Target, an N-acetyltransferase domain-containing protein from the Terrabacteria group: MSQAPPIRVEVDGSRQHLEDAARIWAEATAVRDRESEIAPLALSREVIRAALDASPRSLLLVALDESECALGFVAAVPRPASGGDAKPVELTHVGVDPAVWGGGVGSTLLRSTADALRAEGFSRAFLEVYEDNERAVGLYERLGWRPTGAVHPHPRSGRALRDFTLEL

Starting minibinder, 69 residues: MKERVKNLENMTDEEFLEFLEELKKEVSMPLKGLEIPDIRQIAILVKSGYSPNKAAKKWYNFAPPSSKI

The two are predicted to dock like this:
């Protein structure tokens, strides 16, 4: 028996949950960065919209509770093919509502995302995460993501970003 | 500058580049290597009520490339 309420993850082709994703992103990044000021919703919406519009193959996935409330999201954007015939994809944004951190939402969301990306024919997924975000790093490692070895500073914050990959 | 961003969603790339040139004249920090999406994001902050200088500074703080869990 699951310890948590049922969580349903779906591909949001209509973008009906874009506003929810923007809210989650603004709130989650404020908590992560210990910022008292939450980014304007319009900025977070534009950041996610731009990722989704970068390719017709981009995906928005949303985790929903029983009441259809959004608990988390992933924006996934195809990368240009490189290093051979791989069909790479990047998880440019992964956000979970801070109110439900630690409840299995991130794990369910990422597993379902991998399944959806596999069904779409992608061969390998990538993401970047702040190296000091131990919660997220631990989650990705438990789900089979492996470091690529690359570490580079975020161009705006200067904080170290570690690249991870997952074979699909 | 505020007048320019009232129709943000209809701005062309050329208009965003013009906005950037105006912004550079008003802010006290270097703005190098910005692409159209970056300029649009700063314009959104100006439209939201931030002064040009505050918008540039806050853009550096608000929109990091990753927020993982």

The site centres on a target helix bearing Ala42, Leu43 and Glu46, and the preceding loop, with Glu37, Ala39 and Pro40. Binder helices 3 and 4 cover this partly hydrophobic, partly acidic surface, and the binder's C-terminal stretch continues past target His154 and Arg156 toward Val94. All structures and changes in binding are computed, not measured. Each variant is made from, and compared with, the best design so far, called the parent.

Leu45Phe + Lys68Leu replaces a helix 3 leucine resting on target Pro40 and Leu43, and a tail lysine that grazes target Arg32, Val94 and Asn133. Carrying both, the binder is predicted to interact more weakly than the parent. No reliable binding mode emerges. Phenylalanine may be too bulky at position 45, although the two effects cannot be separated.

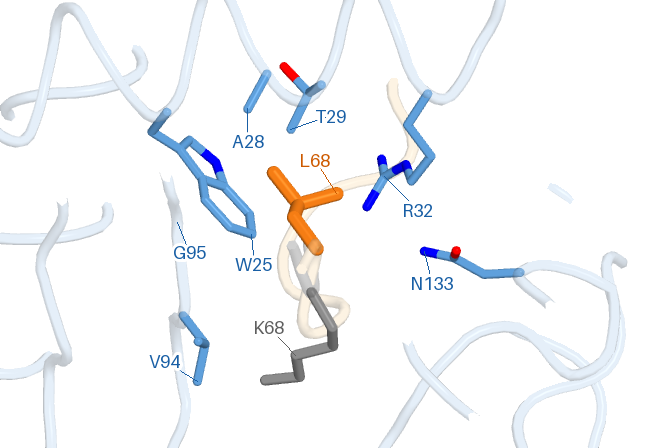
Lys68Leu near target Arg32, Val94 and Asn133, with the old side chain gray, the new one orange and target residues blue. Throughout, dashed lines are the polar contacts of just the one model drawn; a bond that most other predictions lack is treated as absent in the text.

Tyr60Val + Phe62Leu removes two helix 4 rings, the first lying against target Arg156 and the second against Ala39, Pro40 and Leu43. Predicted binding shows a large loss relative to the parent. The binder's placement becomes uncertain, perhaps because smaller aliphatic side chains cannot cover the same surfaces.

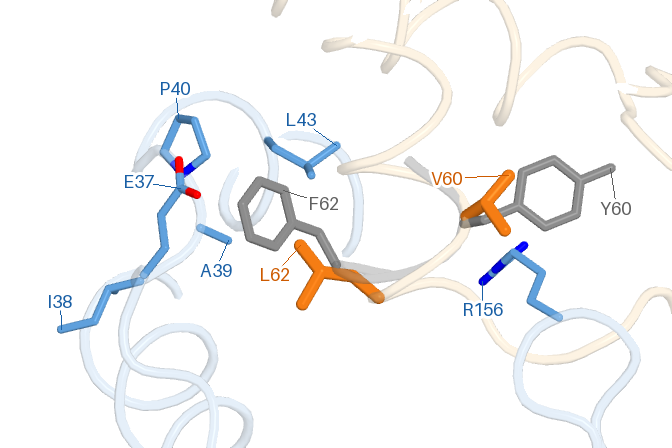
Tyr60Val + Phe62Leu laid onto the parent's pose, with target Ala39, Pro40, Leu43 and Arg156.

Phe62Trp + Lys68Phe enlarges the ring over target Ala39, Pro40 and Leu43 and replaces the loosely engaged tail lysine. The change is modelled as affinity-enhancing, and this variant becomes the parent. Trp62 keeps those contacts and adds target Glu37, while Phe68 settles against target Ala28 and Arg32. Either ring could help by burying more surface.

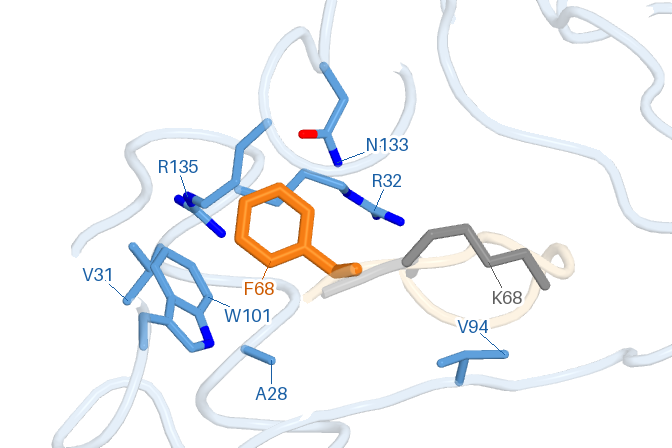
Lys68Phe with target Ala28, Arg32 and Val94.

Ile69Lys places a charged side chain at the terminal position, which in the starting design contacts target Val94, Val96 and Leu139. The computed interaction is weaker than the parent's. Lys69 lies against target Arg32 instead, binder Trp62 loses contact with target Glu37 and Pro40, and binder Lys58 trades its salt bridge to Glu37 for a hydrogen bond to that residue's backbone. Lysine probably suits the hydrophobic patch poorly.

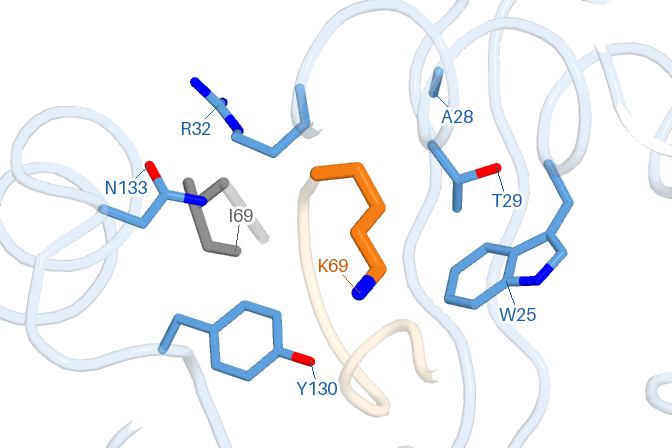
Ile69Lys near target Arg32, with the parent laid onto the new pose.

Met29Ile + Asp38Gln alters a loop residue and a helix 3 residue, neither in sustained contact with the target. The result is a loss in predicted binding. The new residues also stay clear of the target, so contacts do not explain it.

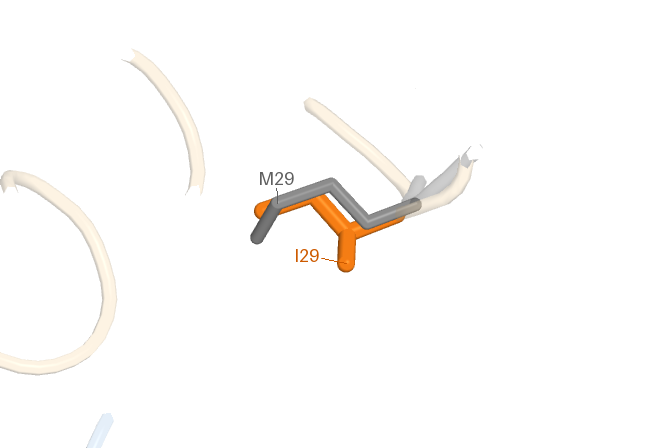
Met29Ile, with the parent laid onto the new pose and no target residue close enough to draw.

Gln41Asn + Leu45Ala + Lys54Arg shortens two helix 3 side chains that together cover target Pro40, Leu43 and Val47, and replaces a lysine skimming target Glu37. The combination is predicted to reduce affinity greatly. No well-defined complex results, plausibly because the shorter residues leave the surface around target Leu43 uncovered.

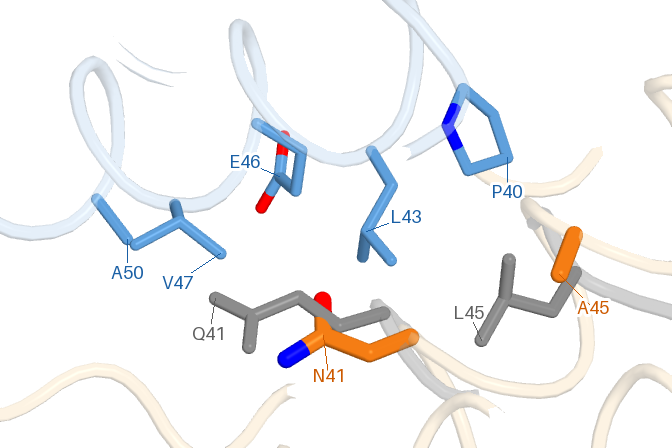
Gln41Asn + Leu45Ala with target Pro40, Leu43 and Val47.

Gln41Met + Ser67Arg changes the glutamine over target Leu43 and Val47, and a tail serine hydrogen-bonded to the backbone of target Glu128. The modelled interaction is far weaker than the parent's, with no dependable pose. Arginine may not fit where serine does, but the methionine could also contribute.

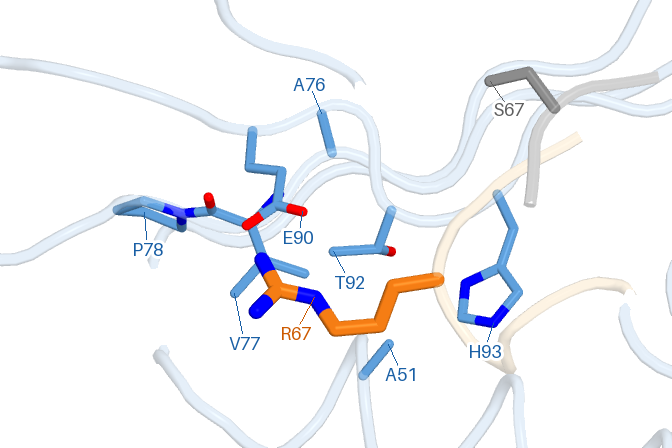
Ser67Arg laid onto the parent's pose, near target Glu90, Thr92 and His93.

Pro64Gly removes a proline just after helix 4 that only brushes target Trp25 and His154. Predicted binding shows a gain, and the substitution is carried forward. Gly64 makes only marginal contact with target Arg32 and His154, so the benefit probably comes from backbone freedom that lets the tail settle.

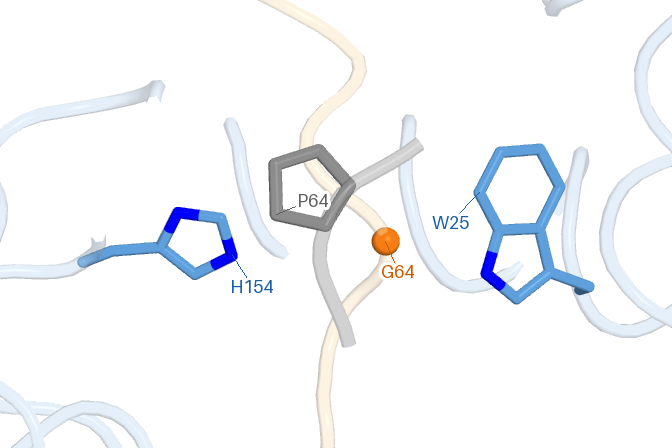
Pro64Gly with target Trp25 and His154.

Asn61Glu + Ala63Ile changes two helix 4 residues: Asn61 grazes target Asp33, and the Ala63 backbone hydrogen-bonds to target Arg32. The pair is modelled as affinity-reducing. The binder shifts, with Ile63 meeting target Trp25 and Val47 in place of that bond. The lost bond, or the approach of Glu61 to the like-charged Asp33, may outweigh the new packing.

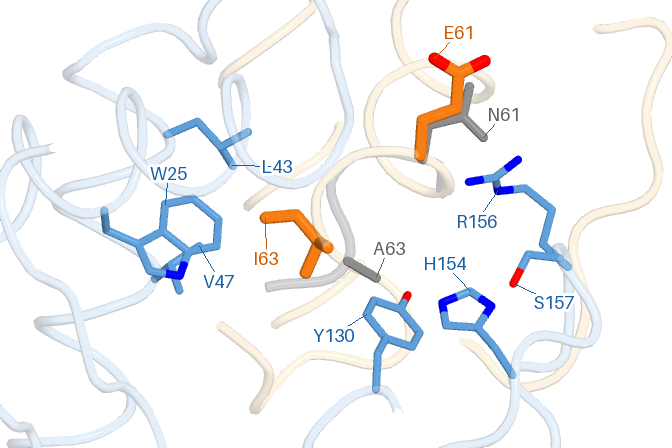
Asn61Glu + Ala63Ile with target Trp25, Val47 and Arg156.

Pro37Ser replaces a helix 3 proline that has no lasting target contact. The predicted interaction roughly matches that of the parent, which is retained. Ser37 likewise stays off the target. Elsewhere, binder Trp62 and Pro65 gain contacts with target Ile38 and His154, respectively, possibly offsetting a lost salt bridge between binder Lys58 and target Glu35.

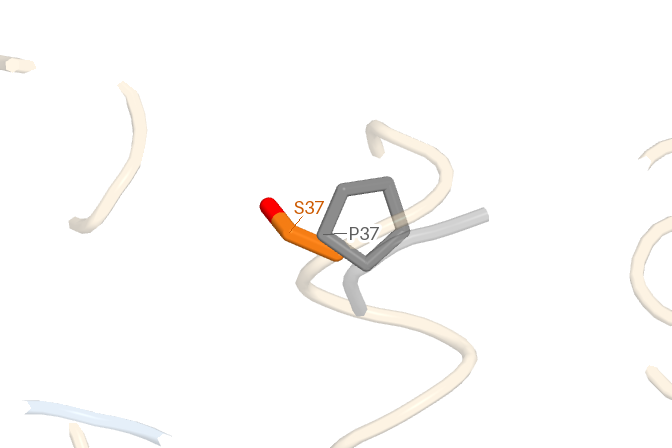
Pro37Ser, with no target residue close enough to draw.

Lys58Arg + Ala63Tyr + Phe68Leu alters the lysine paired with target Glu35 and Glu37, the alanine bonded to target Arg32, and the ring against target Ala28, Arg32 and Gly95. The result is a large loss in computed binding, and the binder cannot be placed reliably. Bulk at position 63 may be unwelcome, as the Ile63 variant also suggests, though neither variant isolates it.

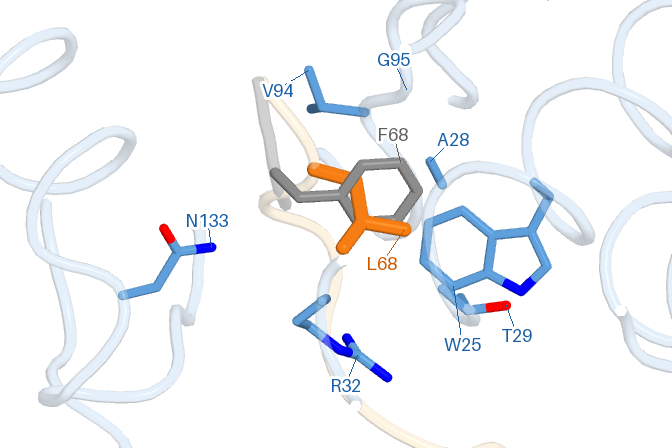
Phe68Leu with target Ala28, Arg32 and Gly95.

Gln41Met + Gly64Arg + Pro65Asp replaces the glutamine now on target Leu43 and Glu46, and two loop residues lightly touching target Arg32. The change is predicted to reduce affinity sharply. Met41 keeps its contacts and adds target Val47, while Asp65 makes only glancing ones. Arg64 forms a salt bridge with target Asp33 and contacts Tyr130, His154 and Ser157, but sits near target Arg32 and Arg159. Charge repulsion and the loss of glycine's flexibility may outweigh the added contacts.

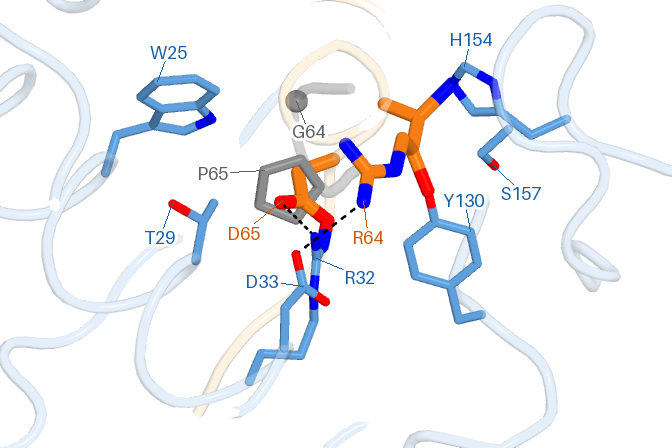
Gly64Arg + Pro65Asp with target Arg32, Asp33, Tyr130 and His154.

Lys54Asn + Tyr60Trp + Phe68Met changes a lysine now salt-bridged to target Glu37, the tyrosine on target Arg156, and the ring on target Ala28, Arg32 and Gly95. The modelled interaction is weaker than the parent's. Trp60 adds target His154 and Pro155, and Met68 spreads over target Trp25, Ala28, Thr29 and Arg32, but Asn54 disengages. Losing the salt bridge or the tail's ring may cost more than these contacts return.

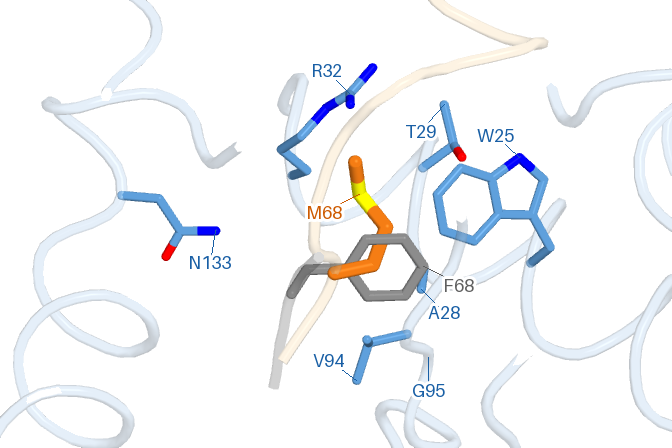
Phe68Met with target Trp25, Ala28, Thr29 and Arg32.

Ile44Lys replaces the helix 3 isoleucine seated against target Ala42, Leu43 and Glu46. Predicted binding shows a large loss, and no trustworthy pose remains. Although lysine could in principle pair with Glu46, this spot appears to need nonpolar packing.

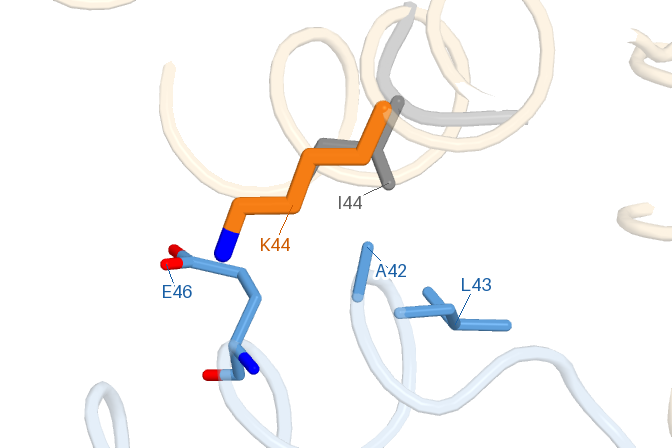
Ile44Lys laid onto the parent's pose, with target Ala42, Leu43 and Glu46.

Ile44Phe + Tyr50His + Lys54Pro changes the same isoleucine and two partners of target Glu37, the hydrogen-bonding tyrosine and the salt-bridging lysine. The set is modelled as strongly affinity-reducing, and leaves the binding mode unresolved. Crowding at position 44, poorer pairing with Glu37 and distortion of helix 4 by proline are all plausible causes.

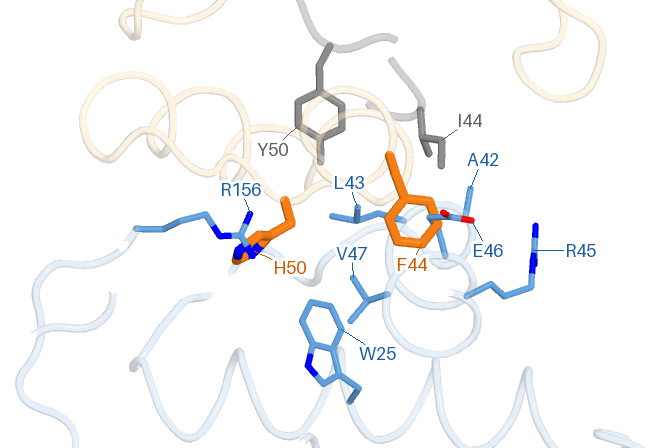
Ile44Phe + Tyr50His laid onto the parent's pose, with target Ala42, Leu43 and Glu46.

Met29Ile + Pro37Ser + Asn61Asp alters two residues without stable target contacts and the asparagine grazing target Asp33. The predicted interaction is stronger than the parent's, and all three substitutions are carried forward. The Asp61 backbone hydrogen-bonds to target Arg32, and binder Trp62 gains a backbone hydrogen bond to target Trp25 and contact with Ile38. Ile29 and Ser37 merely brush target Arg156 and Ala50, respectively. An acid near Arg32 is a plausible source of the gain, but Asn61Asp is not tested alone.

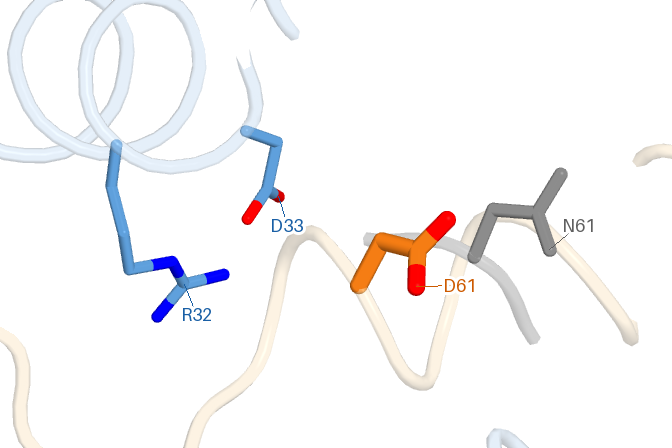
Asn61Asp with target Arg32 and Asp33.

Ser48Asn + Ser67Asp replaces two serines, the first just reaching target Pro40 and the second target Val94 and Gly95. Computed binding is about level with the parent, which is kept. Asn48 rests on Pro40, and Asp67 forms a salt bridge with target Arg32 and hydrogen bonds with Tyr130 and Asn133. The cost of stripping water from these polar groups may cancel the benefit.

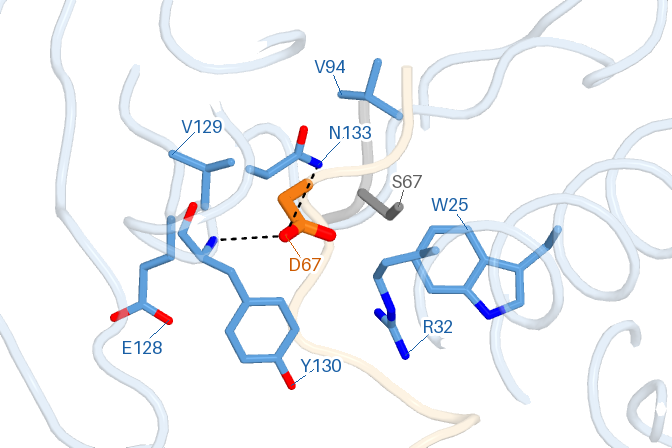
Ser67Asp with target Arg32, Tyr130 and Asn133.

The best design overall carries Met29Ile + Pro37Ser + Asn61Asp + Phe62Trp + Pro64Gly + Lys68Phe. It is predicted to bind far better than the starting design, with a confidently modelled interface.

Final sequence: MKERVKNLENMTDEEFLEFLEELKKEVSIPLKGLEISDIRQIAILVKSGYSPNKAAKKWYDWAGPSSFI

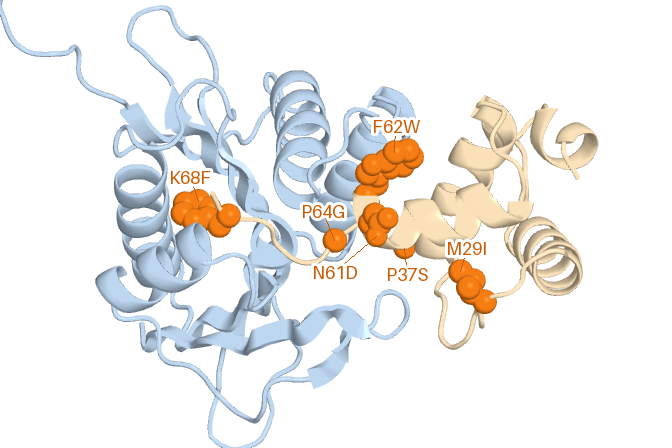
The final complex, with the target pale blue, the binder pale orange and side chains that differ from the start as orange spheres.

The predictions favor a binder that covers target Pro40 and Leu43 with aliphatic Ile44 and Leu45, flanked by Gln41 and a large aromatic residue at position 62. Around this core, binder Arg40, Lys54 and Lys58 pair with target Glu46, Glu37 and Glu35, respectively. Binder Tyr50 also hydrogen-bonds to target Glu37, Tyr60 lies against target His154 and Arg156, and Asp61 sits by target Arg32. In the tail, the predictions favor glycine at 64 and hydrophobic residues at 68 and 69, with Phe68 ending up against target Val94, Val96, Leu139 and Tyr140, and Ile69 against target Trp101 and Arg135. They disfavor lysine at 44 or 69. On the weaker evidence of combined substitutions, they also disfavor resizing Leu45, replacing Gln41 or Lys54, removing the helix 4 rings, adding bulk at 63 and placing arginine at 64 or 67.